# Edits to a nanobody directed at a Nocardioides DUF559 protein

The target was a DUF559 domain-containing protein from Nocardioides, possibly one domain of it: MPPDPFESVLRHLALDVPGLRLVPQRVVIGTRQTVRPDLVDDDLRIVVEADSFEWHGGRADLRRDARRYNLLVVDGWIVLRFSWEDVMFDPDHVREVLTAAAQMRTHVGRCPSCAA

The starting nanobody, numbered sequentially like the target, was: QVQLVESGGGLVQAGGSLRLACIASGRTSSIRVMAWFRQAPGKEREFVAAIDLIRGAGYYGESVKGRFTISRDNAKNTVYLQMNRLKPEDTAVYFCAASTAGVVVVDALSHYGFWGQGTQVTVSS

Backbone model:
Amino acid sequence: MPPDPFESVLRHLALDVPGLRLVPQRVVIGTRQTVRPDLVDDDLRIVVEADSFEWHGGRADLRRDARRYNLLVVDGWIVLRFSWEDVMFDPDHVREVLTAAAQMRTHVGRCPSCAA
Amino acid sequence: QVQLVESGGGLVQAGGSLRLACIASGRTSSIRVMAWFRQAPGKEREFVAAIDLIRGAGYYGESVKGRFTISRDNAKNTVYLQMNRLKPEDTAVYFCAASTAGVVVVDALSHYGFWGQGTQVTVSS
Repeated sequence: MPPDPFESVLRHLALDVPGLRLVPQRVVIGTRQTVRPDLVDDDLRIVVEADSFEWHGGRADLRRDARRYNLLVVDGWIVLRFSWEDVMFDPDHVREVLTAAAQMRTHVGRCPSCAA
Repeated sequence: QVQLVESGGGLVQAGGSLRLACIASGRTSSIRVMAWFRQAPGKEREFVAAIDLIRGAGYYGESVKGRFTISRDNAKNTVYLQMNRLKPEDTAVYFCAASTAGVVVVDALSHYGFWGQGTQVTVSS
């Protein structure tokens, strides 16, 4: 499997985040569609995508991606999308968001605004 | 409650074929995904194949892709694993698993809440 540079850097950044175990290219059967996200943590139910609009910024791709992501969200998953620019040139931001998402899932406390 | 019973295991020579069956009973209408996992002695349980019972699509582990086929018979609440061109490294106990979860990562053991007892498959060289 040739590594995607975005995916490889993103996985490396995730190593700094306690409790997060991102695994590439797993098949996820959802209630309405099946997807293969860039990275998945099945225990924490987090999906992470490295999103590069510059590479293929067509409107059909945008529409398809939005629909796919929304369906995972309504199925109770955290979906994080990072631009190529942030992954490559602002890794502190990426790490901060990944840490926050992991903390949401590793803390058992309830959040009143966090539905499904 | 869901109960799963496997059958069809046995001894076969390398290059041969076997067909495993998994019969589900109980509250089967809530099952979304059924799968096969296998475990060789001293190794962790490994994903073999899964089938989306709603859409009928099958998914396969890399080591069995092209050789194994998962299928379903909804009228009999049964899922089959057709195993062709068997190799000695396919020797393992094969477990049927089922998930009622809304979202299932096909190779994630923790996503399957119901398990059968397993059936032994032994492939001799």

All structures and binding effects described here were computed, and none was measured.

## Y59P, V105I, V106A and D107N

With Y59P in CDR2 and V105I, V106A and D107N in CDR3, predicted binding weakened relative to the starting design, which served as the reference. Proline kept the tyrosine's contacts with the target's V27 and I29 but lost the contact and hydrogen bond with T34. I105 no longer reached target V28, and A106 retained its backbone hydrogen bond to target V27 while losing the packing against it. N107 exchanged a salt bridge to the target's R26 for neutral hydrogen bonds in the same region.

The binder's R55 and G102 also lost backbone hydrogen bonds to target R32 and T31, respectively. Poorer packing and the missing charge pair may both have mattered, but no single edit could be blamed.

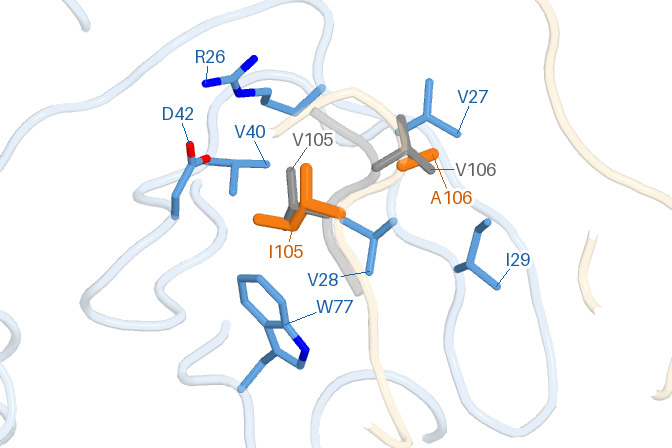
V105I and V106A are shown near target R26, V27, V28, I29, D42 and W77, with old side chains in gray, new ones in orange and target residues in blue. The close-ups each come from a single predicted structure, whose polar contacts are dashed; the discussion ignores those that don't recur across predictions.

## G102S, V105S, S110R and H111Y

In the variant combining G102S, V105S, S110R and H111Y, all in CDR3, predicted recognition of the target was far poorer than in the reference. No reliable complex emerged, so only the old contacts could guide interpretation. V105 had sat among the target's R26, V28, D42 and W77, a partly nonpolar site that serine would probably fill poorly. G102, S110 and H111 had formed hydrogen bonds with target T31, D43 and D42, respectively, which larger residues might have disturbed.

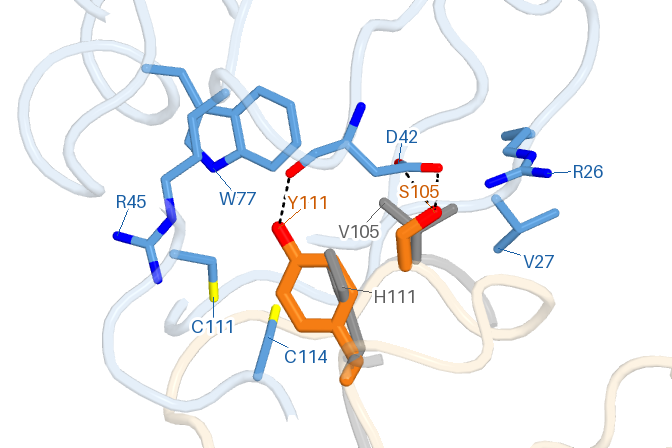
V105S and H111Y are shown with target R26, V27, D42, R45 and W77.

## V103L

The predicted change in binding for V103L in CDR3 was a decrease. Valine had rested against the target's G30, D75 and W77. Leucine kept the latter two, left G30 and reached V28 and L72, so additional hydrophobic neighbors brought no benefit. The site may prefer a compact side chain branched at the beta carbon, although the contacts alone did not explain the decline.

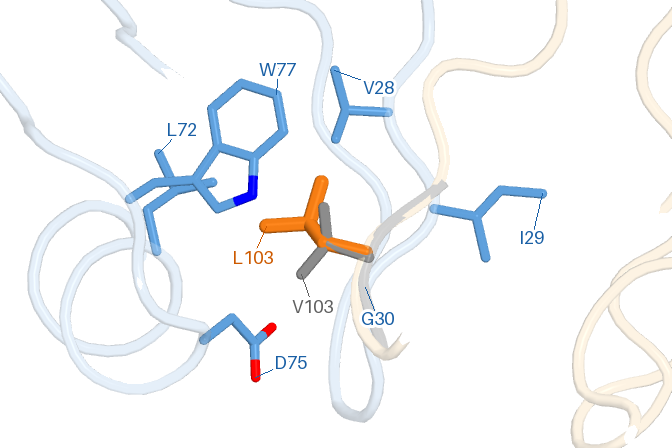
V103L is shown among target V28, G30, L72, D75 and W77.

## R32N and R55K

Together, R32N in CDR1 and R55K in CDR2 greatly weakened the predicted interaction, leaving the binder's placement uncertain. The binder's R32 had touched target T31, while its R55 had donated hydrogen bonds to the backbone of target G30, T31 and R32. Lysine preserves the charge but lacks the broad guanidinium group that can engage several carbonyls at once. That difference offered a plausible explanation, though it could not be separated from R32N.

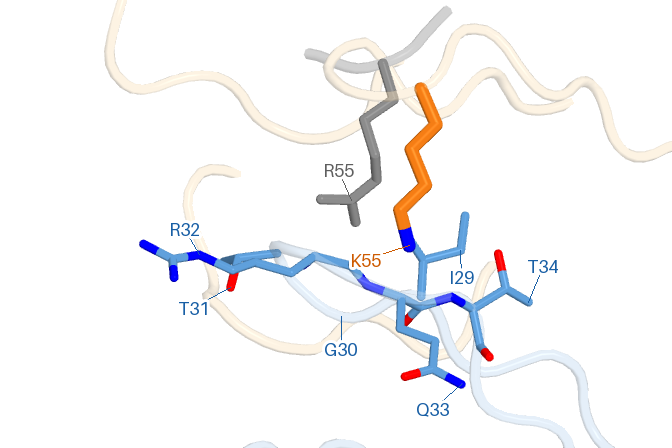
R55K is shown beside the target loop from I29 to T34.

## R32Y, Y59E, V103I and D107T

For the variant carrying R32Y, Y59E, V103I and D107T, spread over all three CDRs, predicted affinity fell sharply. The complex could not be modelled with confidence. Y59E put a charge where a ring had covered the target's nonpolar V27 and I29, and D107T removed the charged partner of target R26. The other edits altered side chains that had met target T31 and the site around W77. Any of these could have contributed.

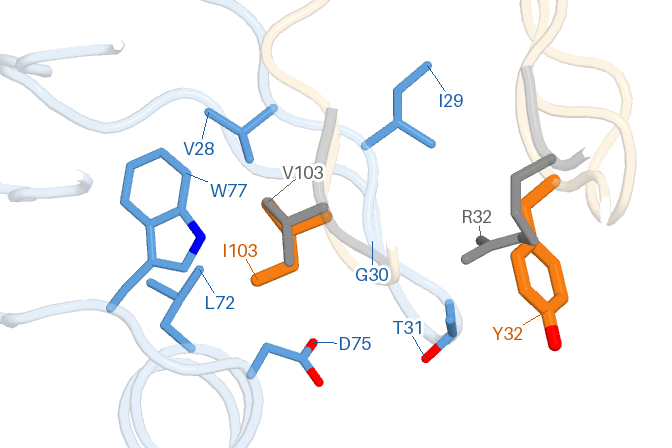
V103I and R32Y are shown with target G30, T31, L72, D75 and W77.

## V105W

The binder bearing V105W was predicted to underperform the reference by a wide margin. This single CDR3 edit was enough to leave no dependable binding arrangement. Valine had been enclosed by the target's R26, V28, D42 and W77, and an indole ring was probably too large for that space. The earlier isoleucine and serine variants were consistent with a closely fitted site, although both had carried other edits.

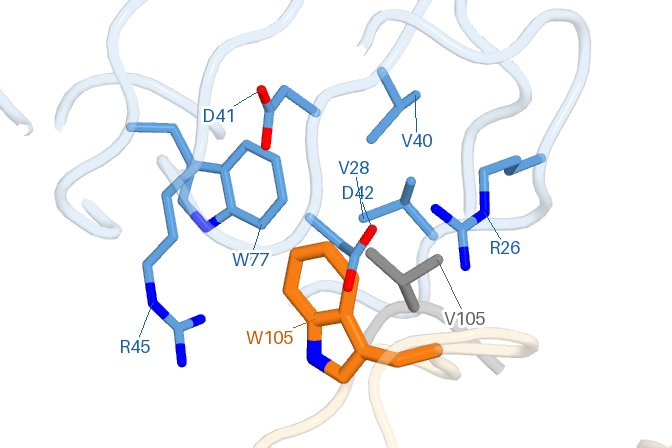
V105W, overlaid on the reference pose, is shown among target R26, V28, V40, D42, R45 and W77.

## V106D

With V106D, modelled binding weakened greatly, and no trustworthy complex was obtained. This CDR3 valine had paired with the target's V27 through the backbone while its side chain lay against V27 and I29. Aspartate would be costly to shield from water there and is less suited to an extended backbone. Like the loss of packing seen with alanine, this suggested a need for a nonpolar side chain of adequate size.

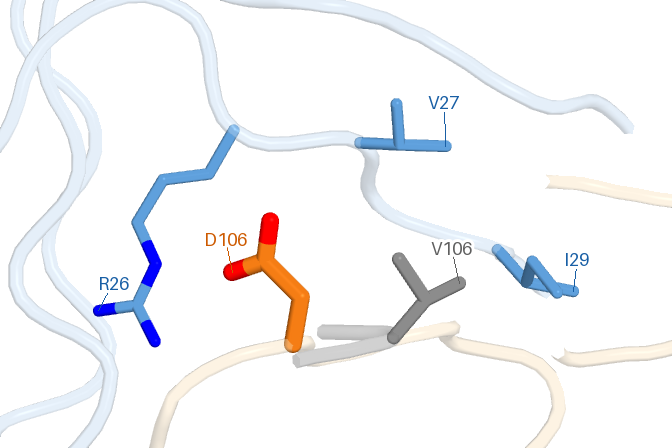
V106D, superimposed on the reference pose, is shown beside target R26, V27 and I29.

## R55G, A108P, S110G and H111D

In the variant with R55G in CDR2 and A108P, S110G and H111D in CDR3, computed recognition was much poorer than in the reference. Its position on the target was unresolved. The glycines removed side chains that had bonded to the target's G30 to R32 backbone and to D43. Proline constrained the binder next to target D42, and H111D brought a negative charge toward the same acidic residue. Lost hydrogen bonds, strain and repulsion were all possible causes.

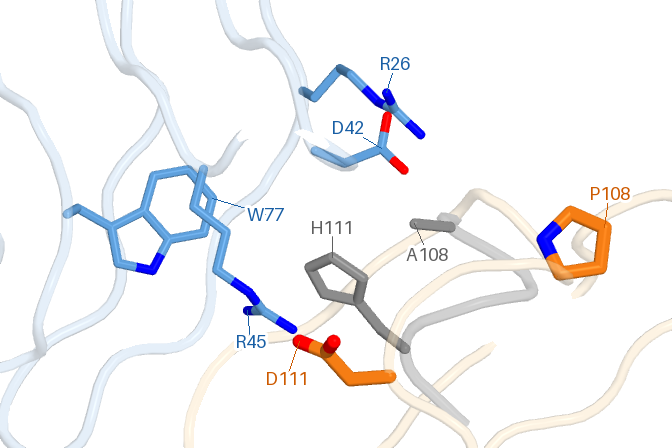
H111D and A108P, placed on the reference pose, are shown with target R26, D42, R45 and W77.

## R32T, R55Y, V104M and D107Y

The predicted change for R32T, R55Y, V104M and D107Y together was a large decrease in binding, with no credible complex. Tyrosines could reproduce neither the multiple hydrogen bonds of binder R55 nor the salt bridge from D107 to target R26. R32T shortened a side chain that had touched target T31. V104 had bonded to target I29 through its backbone, which methionine could in principle still do. The individual effects remained unknown.

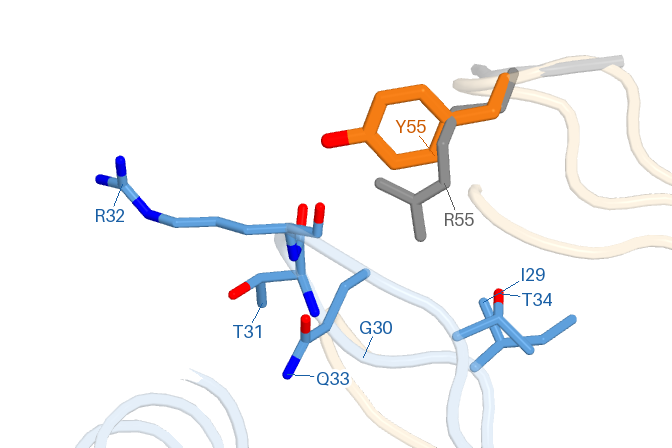
R55Y, laid over the reference pose, is shown beside target I29 to T34.

## D52P and G102K

D52P in CDR2 and G102K in CDR3 strengthened the predicted interaction, and this variant became the reference. Proline kept the contact with the target's I29, replacing a carboxylate with a nonpolar ring that may better suit that neighbor. Lysine gave up the glycine's backbone hydrogen bond to target T31 but lay against both T31 and D75. Its charge could complement D75, although no salt bridge was seen. Binder R55 meanwhile lost its packing against target R32. Neither edit was tested alone, so the gain belonged to the pair.

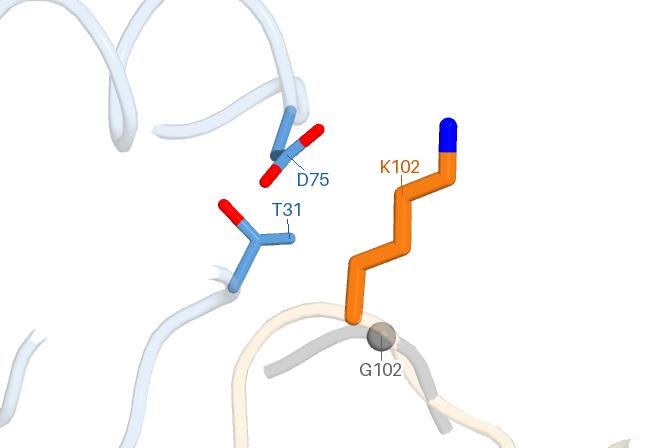
G102K is shown with target T31 and D75.

## S110N and H111N

For the S110N and H111N variant, predicted affinity fell relative to the new reference. In that reference, binder S110 only grazed the target's D42 and D43, and asparagine did the same. The clearer difference was at H111, which had bonded to the backbone of target D42 and lain against D42 and W77. Asparagine kept only a faint contact with D42. Loss of the ring was thus the likelier cause, and a new hydrogen bond from binder R32 to the backbone of target G30 evidently did not compensate.

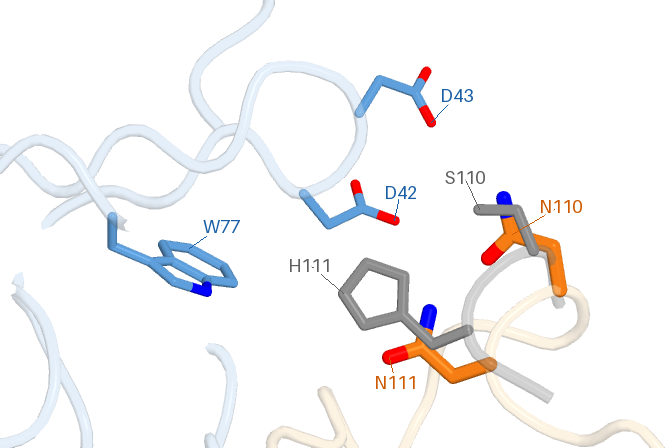
H111N and S110N are shown with target D42, D43 and W77.

## G56D

The binder bearing G56D in CDR2 was predicted to outperform the reference and replaced it. Neither glycine nor aspartate made steady contact with the target. However, the adjacent R55 gained hydrogen bonds to the backbone of target G30 and T31 and recovered its packing against target R32. The benefit was therefore probably indirect, perhaps through a change in loop shape that positioned the arginine better.

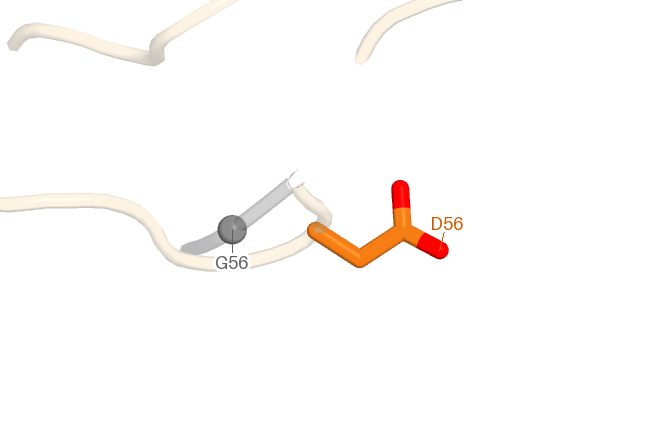
G56D is shown with no target residue close enough to be drawn.

## V103T

With V103T, predicted binding held steady, and the reference was retained. Valine had now been touching the target's L72, D75 and W77. Threonine left L72 and kept the other two, while adding hydrogen bonds to target R45 and W77. Binder R55 lost its hydrogen bond to target T31 and its packing against target R32, so gains and losses may have balanced. Unlike leucine, threonine preserves valine's size and branching, which could explain why it was tolerated.

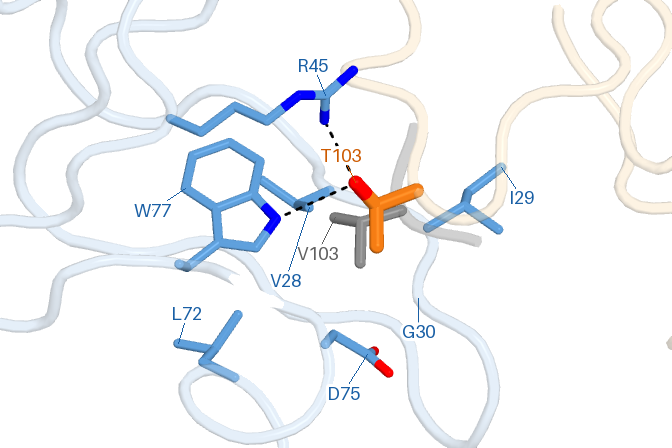
V103T is shown among target G30, R45, L72, D75 and W77.

## Y59V

In the Y59V variant, predicted recognition was about equal to that of the reference, and the edit was not kept. Valine still covered the target's V27 and I29 but lost the contact and hydrogen bond with T34. Binder R55 formed new hydrogen bonds to T34 and the backbone of target Q33, possibly compensating, while binder K102 drew away from target T31. The aromatic ring thus appeared dispensable in this background.

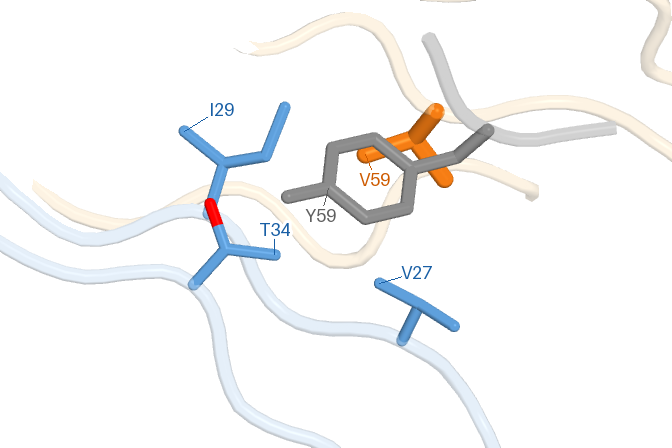
Y59V is shown with target V27, I29 and T34.

## A57G, V103T, A108S and G113E

The predicted change in binding for A57G in CDR2 with V103T, A108S and G113E in CDR3 was an increase, and all four edits were carried forward. T103 again bonded to the target's R45 and W77, and also touched G30. S108 kept the alanine's contact with target D42 and added a hydrogen bond to it. Positions 57 and 113 made no steady target contact before or after.

Elsewhere, binder S110 regained its hydrogen bond to target D43, and R55 traded interactions with target T31 and R32 for hydrogen bonds to Q33 and T34. Since V103T alone had been neutral, the gain presumably required at least one other edit. A108S offered the most direct explanation but was never isolated.

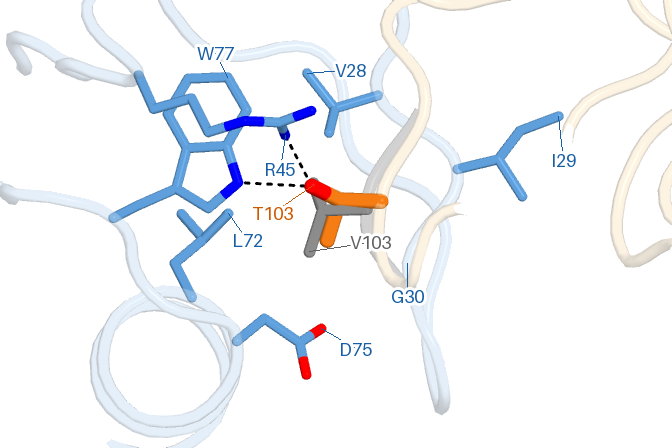
V103T is shown with target G30, R45, L72, D75 and W77.

## The resulting design

The best design carried D52P, G56D, A57G, G102K, V103T, A108S and G113E. It was predicted to bind far better than the starting nanobody, with a confidently modelled interface.

Its sequence was: QVQLVESGGGLVQAGGSLRLACIASGRTSSIRVMAWFRQAPGKEREFVAAIPLIRDGGYYGESVKGRFTISRDNAKNTVYLQMNRLKPEDTAVYFCAASTAKTVVVDSLSHYEFWGQGTQVTVSS

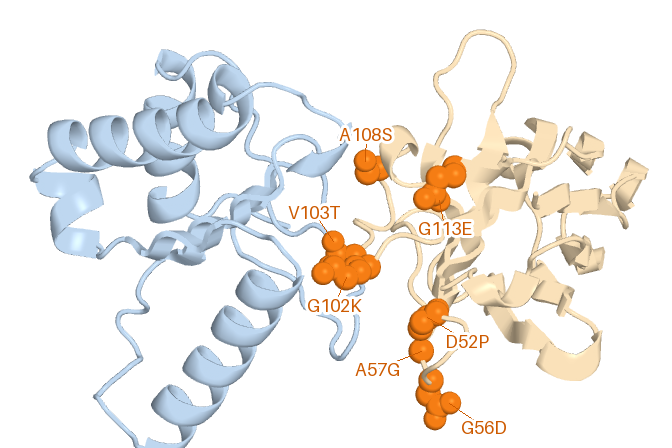
The whole final complex is shown with the target in pale blue, the binder in pale orange and the side chains that differ from the start as orange spheres.

## What the target wants from a binder

The predictions favored an interface built around CDR3, with binder V104 and V106 pairing through the backbone with target I29 and V27. Position 105 was best served by a compact nonpolar side chain beside target W77, position 106 by a nonpolar one, and position 103 by valine or threonine. Binder V33, P52 and Y59 completed the cover over target I29, with valine also acceptable at 59.

Around this core, the favored designs had R55 bonding to the target's G30 to T34 loop, supported by D56, along with D107 opposite target R26 and K102 near target D75. S108, S110 and H111 supplied hydrogen bonds to target D42 and D43. Apart from D56, these preferences rested on contacts and combined edits. Framework K65 remained close to the like-charged target R36, a possible liability that was not tested.

The predictions argued most directly against tryptophan at binder position 105, aspartate at 106 and leucine at 103. They also counselled caution in replacing R55, D107 or H111, since every variant that did so, always alongside other edits, was predicted to bind less well.